The target is a DUF4254 domain-containing protein from unclassified Nocardia, shown here as a stretch that may be only one domain of it: MISLYEYFAATDDATAAAAIQCAAASLGLPAIGMVTSINPALHMAKLESLLRRVDYDRVLDDPRWCAPLISITPGNGPRVVTITESLRDCLAVADSSSLAEAVTLWTHTRWQDAGKFAGREARLADFLDELAGLAREAASSTQQLYCWMSM
The binder is a 65-residue minibinder, and this is the version we start from: SKKKLRQRKEAEKLKKIADKAAANGDVKGFEKVYNKMDAMNAEDDYAIYIYEQAKKKLRKLKRAQ

Here is the predicted structure of the unmutated complex.
């Protein structure tokens, strides 16, 4: 079973929750094209800890770290989770050297599918560039970041 | 892969137990289930999500004690 992920921006949680039932891009929301391998529960706290030089566990304490928007019946159905404002903000101001360092550390950290990323640094770099662009747009427009997950 | 499917099924089972423990205010029971999730070293995306959500929840439960 392959999980899909769509990272997107929305003005508020109610608007973002509409994406549970259809793609955020179809709703006209700023979005990155769907990816198969970047699970926010695994990667966004690590990414934030690297960019902000904060402890991973402290990122988990943020109420907006990977918080599901709607309580759906038990199971592994689709959901939308939040991304922290601090991650949005640090991505919005990150320079290319910081993003390149993050890609390198991503490929060398303990990753559940590390072998799947071993030859894919260019794809990670492209994704992170797109995510930083999305974050800059969201920060300038007072929007939040989210991720839809097929699960 | 069969490994990821087994991990997903186990994560579904463990999530139900953890939810019951949290609903009953059973922090020690919740932590026991979290430790089982941690030991799985999951590669399945759902199992990873459940594990990380459990870690967040356990940290919150311990702060409330």
């Amino acid at each position: 079973m392959i999980s899909l992920y769509e990272y997107f921006a929305a003005t508020d949680d109610a608007t973002a929750a509409a994406a549970i039932q259809c793609a955020a891009a179809s709703l006209g929301l700023p979005a990155i094209g769907m990816v198969t391998s970047i699970n926010p529960a695994l990667h966004m706290a690590k990414l934030e800890s690297l960019l902000r030089r904060v402890d991973y566990d402290r990122v988990l304490d943020d109420p907006r770290w990977c918080a599901p928007l709607i309580s759906i019946t038990p199971g592994n159905g689709p959901r939308v989770v939040t991304i922290t404002e601090s991650l949005r903000d640090c991505l919005a101001v990150a320079d290319s050297s910081s993003l390149a360092e993050a890609v390198t550390l991503w490929t060398h950290t303990r990753w559940q599918d590390a072998g799947k990323f071993a030859g894919r640094e260019a794809r990670l770099a492209d994704f992170l560039d797109e995510l930083a662009g999305l974050a800059r747009e969201a920060a300038s427009s007072t929007q939040q970041l989210y991720c839809w997950m097929s699960m | 892969s069969k490994k990821k499917l087994r991990q997903r099924k186990e994560a579904e089972k463990l999530k139900k137990i953890a939810d019951k423990a949290a609903a009953n205010g059973d922090v020690k029971g919740f932590e026991k289930v979290y430790n089982k999730m941690d030991a799985m070293n999951a590669e399945d995306d759902y199992a990873i999500y459940i594990y990380e959500q459990a870690k967040k929840k356990l940290r919150k439960l311990k702060r409330a004690q």

Where do the two meet? On the target, one helical stretch runs from Tyr56 to Asp61 and brings acidic residues, Asp57 and Asp61, with Asp62 just beyond. Beside it lie loops carrying Met1, Ser3, Asn39, Ala41, Leu42, Trp65, Cys66, Gly75 and Met151, and strands offering Tyr5, Arg79 and Met149. The binder faces this surface mostly with its third helix, while its first helix contributes at the edge. Everything here is computed, not measured: the structures are models, and each verdict comes from a score a structure predictor gives the interface, not from an experiment.

What happens with glutamic acid in place of Gln7? This residue sits on the binder's first helix, between Arg6 and Arg8, and has no steady contact with the target. The mutant is predicted to be beneficial, so it becomes the incumbent. Glu7 touches nothing on the target either. Elsewhere, the binder's Lys55 gains a salt bridge with the target's Asp57, while Ile48 loses its packing on Leu42. Contacts at position 7 can't explain the gain; perhaps an acid simply eases the crowd of positive charges around it.

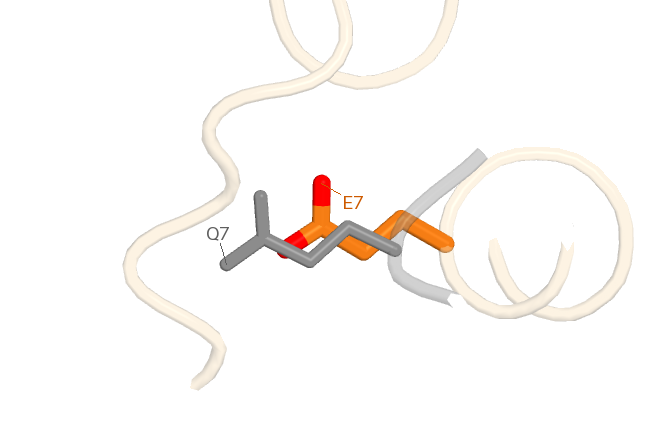
Glutamic acid in place of Gln7, with the old side chain gray and the new one orange; target residues would be blue, but none is close enough to be drawn. In every panel, a dashed line is a polar contact in that particular model; the description keeps to bonds found in a majority of the models.

Now helix 3: can leucine in place of Lys56 do the job? The lysine side chain hydrogen-bonds to the backbone of the target's Leu60 and Asp62, and packs on Leu60 and Trp65. By the score this mutant is far inferior, and the incumbent stays. The model settles on no reliable arrangement, so there are no new contacts to read. Leucine can pack, but it has no charged amine for those polar partners, which is the likely problem.

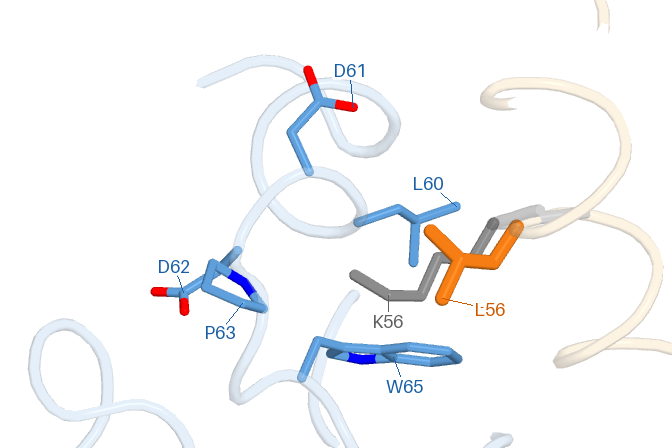
Leucine in place of Lys56, near the target's Leu60, Asp61, Asp62, Pro63 and Trp65.

And glutamine in place of Asn41, in a binder loop where the asparagine makes only slight contact with the target's Gln112? It is predicted to be neutral, and the incumbent is kept. Gln41 holds no steady contact, though the binder's Arg8 picks up a hydrogen bond to the backbone of Met151. One amide has replaced another where little was at stake, so a small effect seems reasonable.

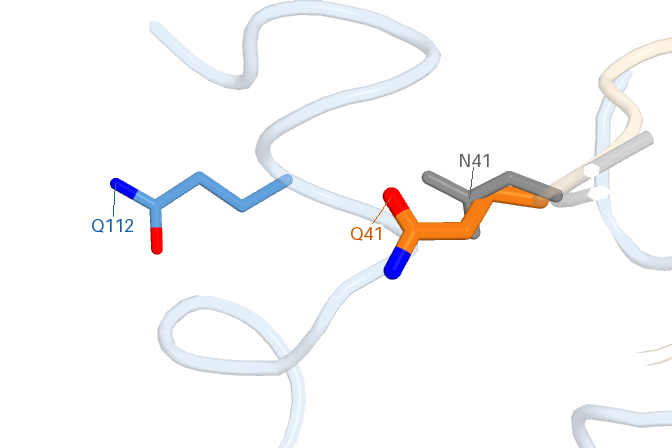
Glutamine in place of Asn41, near the target's Gln112.

What of arginine in place of Tyr49? The tyrosine, on helix 3, packs on the target's Ala41, Cys66, Arg79, Met149 and Met151. Predicted affinity is much lower, and the change is dropped. The whole pose shifts: Arg49 packs on Trp65 and Cys66 only, and the binder's Asp45 loses its hydrogen bonds to Tyr5 and Asn39. A charged chain is probably a poor stand-in for an aromatic ring among methionines, with the target's own Arg79 close by.

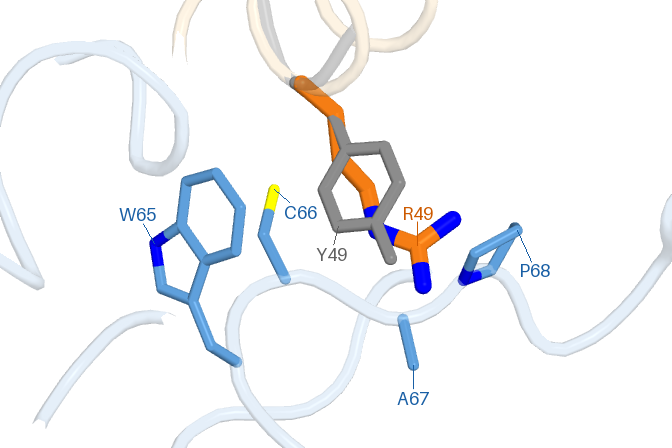
Arginine in place of Tyr49, the old binder laid onto the new pose, near the target's Trp65, Cys66, Ala67 and Pro68.

Suppose we put threonine in place of Lys55, the helix 3 residue that forms a salt bridge with the target's Asp57 and packs on Leu60. How does it fare? Strongly deleterious, says the prediction, and the incumbent holds. The modelled complex is too uncertain to yield contacts. Threonine is short and uncharged, so it likely can't replace the pairing with Asp57.

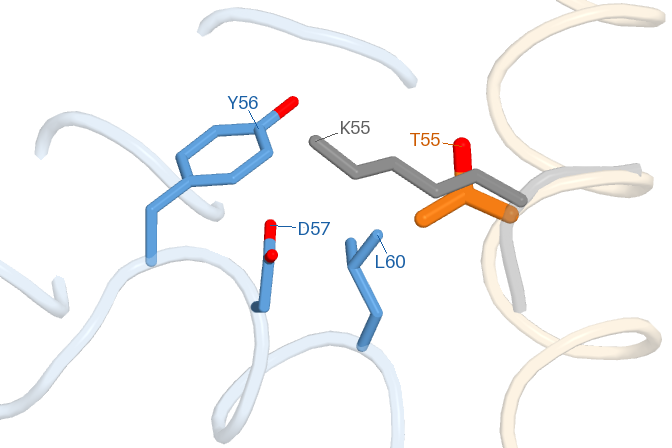
Threonine in place of Lys55, the variant laid onto the earlier design's pose, near the target's Tyr56, Asp57 and Leu60.

Back to position 56: would tryptophan in place of Lys56 make more of the target's Trp65, which the lysine packs on while reaching the backbone of Leu60 and Asp62? This mutant is predicted to be highly deleterious, and nothing is carried forward. Again no trustworthy pose emerges. An aromatic ring offers surface, but not lysine's positive charge, and that may be what is missed.

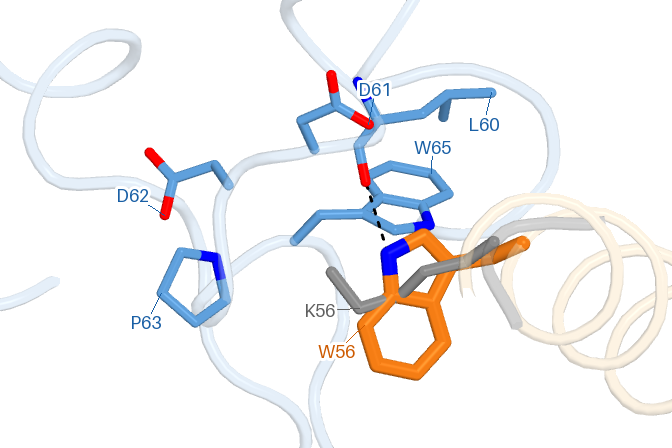
Tryptophan in place of Lys56, near the target's Leu60, Asp61, Asp62, Pro63 and Trp65.

Does tryptophan in place of Gln53 do any better? This glutamine, also on helix 3, packs on the target's Trp65 while its side chain hydrogen-bonds to the backbone of Cys66. The mutant is far inferior by the score, leaving the incumbent in place. Trp53 only grazes Trp65, and the bond to Cys66 is gone. Nearby, the binder's Tyr46 finds Ile72 and Pro74, but Tyr49 loses Met149. The new side chain is probably too bulky here, and it lacks the amide.

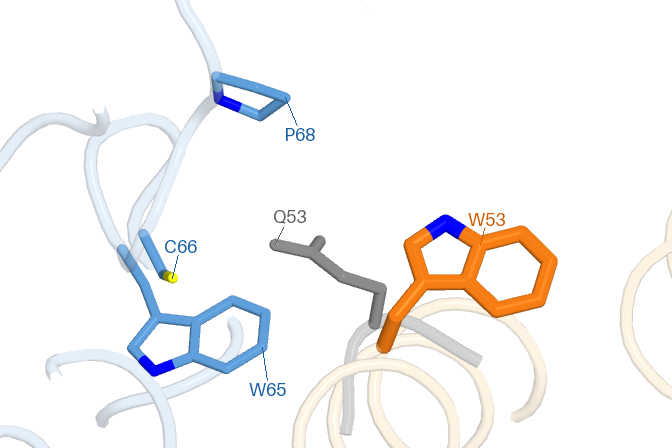
Tryptophan in place of Gln53, near the target's Trp65, Cys66 and Pro68.

How about valine in place of Glu52? The glutamic acid hydrogen-bonds to the target's Tyr56 and packs on Tyr56 and Trp65. Predicted affinity is essentially unchanged, so the incumbent remains. Val52 packs on Ala41, Trp65 and Cys66 instead. A polar contact seems to have been traded for greasy ones, at little net cost.

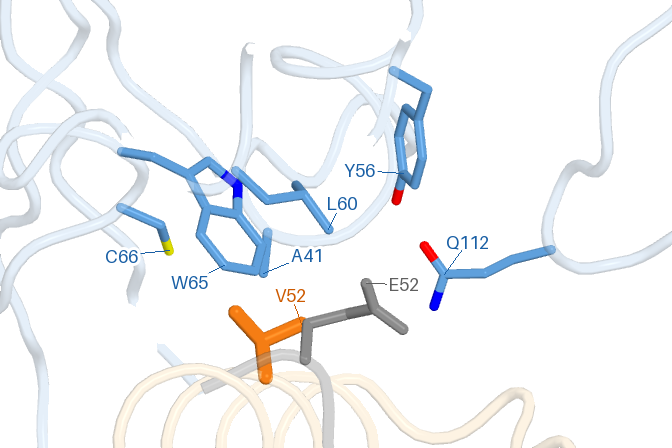
Valine in place of Glu52, near the target's Ala41, Tyr56, Leu60, Trp65, Cys66 and Gln112.

Would a branched side chain suit position 56, with isoleucine in place of Lys56 and its contacts to Leu60, Asp62 and Trp65? Predicted affinity falls steeply, and the incumbent is untouched. The model gives no dependable pose. Like leucine and tryptophan, isoleucine has no positive charge to offer, which fits all three results.

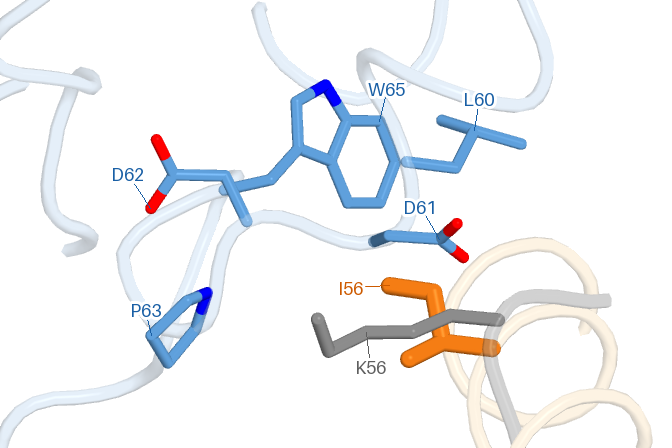
Isoleucine in place of Lys56, near the target's Leu60, Asp61, Asp62, Pro63 and Trp65.

Next, methionine in place of Arg59: what should we expect? The arginine, further along helix 3, forms salt bridges with the target's Asp57 and Asp61 and hydrogen-bonds to the backbone of Asp57, though it also sits near the like-charged Arg58. The mutant is predicted to be severely deleterious, and the change is not kept. No clear binding arrangement is found. Methionine is long but uncharged, so both acids probably lose their partner.

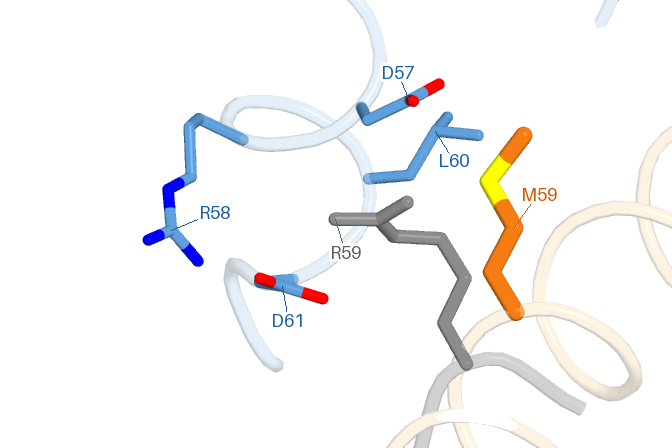
Methionine in place of Arg59, near the target's Asp57, Arg58, Leu60 and Asp61.

Does it matter if leucine goes in place of Ile48, which lightly touches the target's Asn39 and Leu42 from helix 3? The prediction is neutral; the incumbent continues. Leu48 packs on Leu42, while the binder's Asp45 gives up its packing on Asn39. The two side chains are equally greasy and much the same size, so the near-tie is unsurprising.

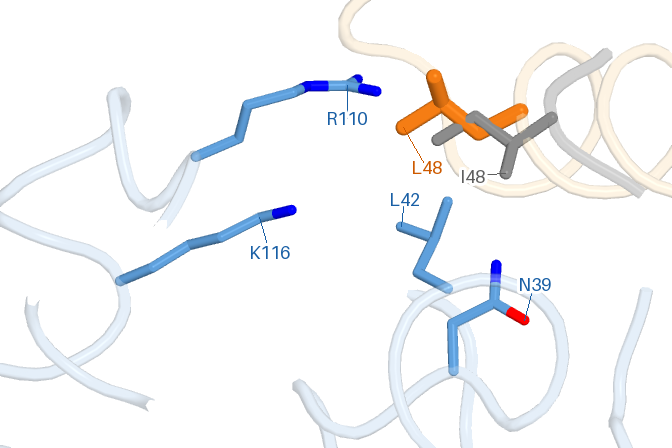
Leucine in place of Ile48, near the target's Asn39, Leu42, Arg110 and Lys116.

What if alanine stands in place of Asp45, near the start of helix 3? The aspartic acid packs on the target's Ser3 and Asn39 and hydrogen-bonds to Tyr5, while its own backbone bonds to Asn39. By the score this one is far inferior, and the incumbent survives. The predicted pose can't be relied on. Alanine has no acid group to meet Tyr5, a likely part of the loss.

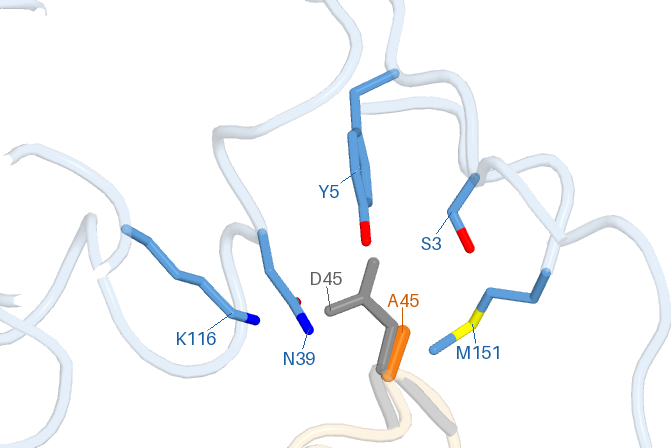
Alanine in place of Asp45, the variant laid onto the earlier design's pose, near the target's Ser3, Tyr5, Asn39, Lys116 and Met151.

Could an aromatic with a polar tip serve, as tyrosine in place of Arg59, where the arginine pairs with Asp57 and Asp61? It is predicted to be markedly deleterious, so Arg59 stays. The model is again unsure how the partners fit. Tyrosine, like methionine, brings no positive charge to the two acids.

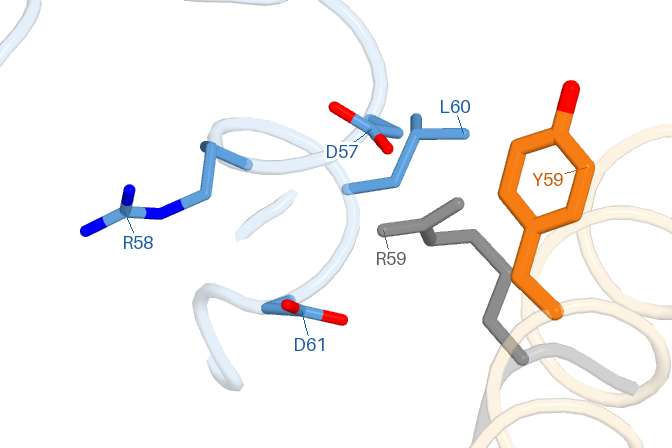
Tyrosine in place of Arg59, near the target's Asp57, Arg58, Leu60 and Asp61.

Then consider histidine in place of Arg63, whose one contact, from late in helix 3, is a salt bridge with the target's Asp61. Is a smaller basic residue enough? Predicted affinity is much lower, and the incumbent stands. His63 scarcely meets Asp61, and the binder's Lys55 also loses its salt bridge with Asp57. Histidine is shorter and often uncharged, which may explain the weaker pairing.

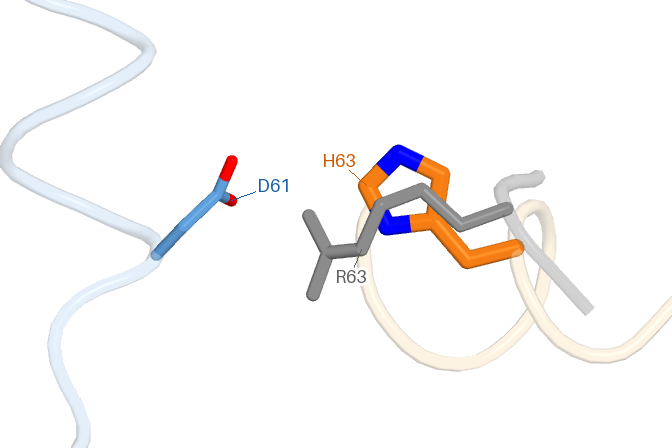
Histidine in place of Arg63, near the target's Asp61.

Back on helix 1, what does alanine in place of Arg8 do, given that the arginine packs on the target's Met1? This mutant is superior by the score and becomes the new incumbent, carrying both Glu7 and Ala8. Ala8 makes no steady contact, while the binder's Tyr46 now packs on Asn76. The contacts don't really account for the gain; at most, they suggest that the arginine's hold on Met1 was worth little.

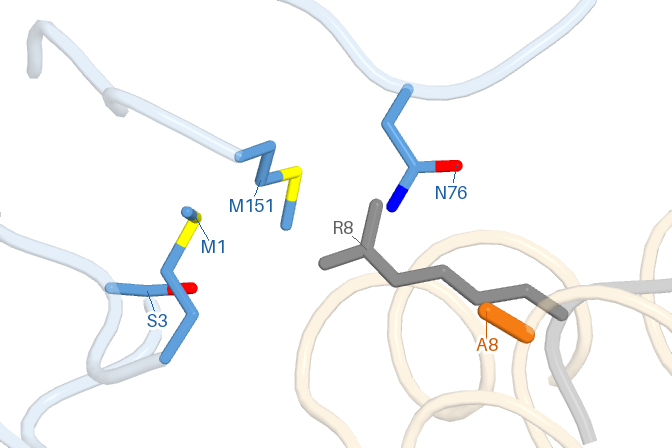
Alanine in place of Arg8, near the target's Met1, Ser3, Asn76 and Met151.

And glutamic acid in place of Tyr46? This helix 3 tyrosine hydrogen-bonds to the backbone of the target's Gly75 and packs on Gly75 and Asn76. The change is predicted to be neutral, and the incumbent is retained. Glu46 forms a salt bridge with the target's Arg79, and the binder's Asp45 gains one with Lys116, but Tyr49 loses Met151. New charge pairs may roughly offset the lost packing.

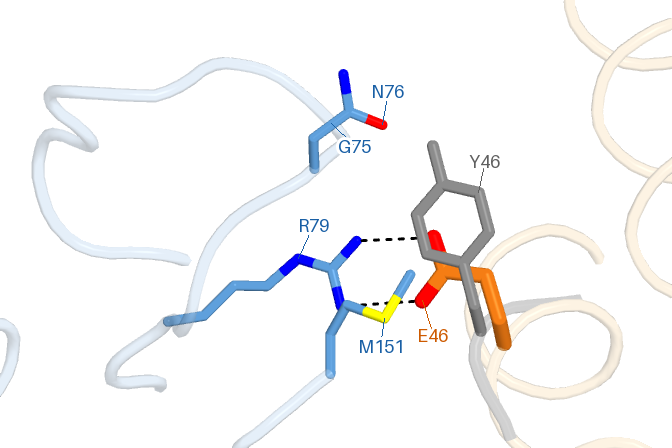
Glutamic acid in place of Tyr46, near the target's Gly75, Asn76, Arg79 and Met151.

So the best design overall is the incumbent with glutamic acid at 7 and alanine at 8, predicted to be far superior to the starting version: SKKKLREAKEAEKLKKIADKAAANGDVKGFEKVYNKMDAMNAEDDYAIYIYEQAKKKLRKLKRAQ

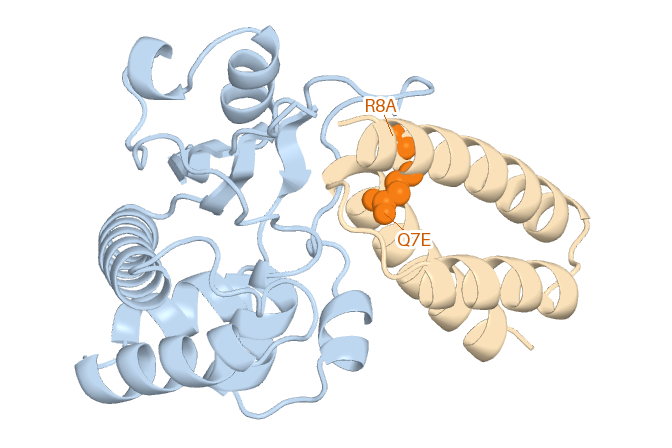
The whole final complex, target pale blue and binder pale orange, with the side chains that differ from the start as orange spheres.

What, then, does this target want from a binder? The predictions favor a third helix with positive charge along one stretch. Lys55, Lys56, Arg59 and Arg63 face the target's Asp57, Asp61 and nearby backbone, and every replacement tried there scores far worse. At 56 and 59, avoid uncharged side chains, even large ones; at 55, avoid a short uncharged one; at 63, histidine is not enough.

Further up the helix, the predictions favor an aromatic at 49, against Ala41, Cys66 and the methionines, and argue against arginine there. They favor an amide at 53, reaching the backbone of Cys66, over bulky tryptophan, and an acid at 45, near Tyr5, over alanine. Each of these rests on a single replacement, so other side chains remain open.

Positions 41, 46, 48 and 52 look more forgiving, at least to the one change tried at each. On helix 1, the acid at 7 and alanine at 8 are each predicted to help without touching the target, a reminder that contacts alone don't tell the whole story.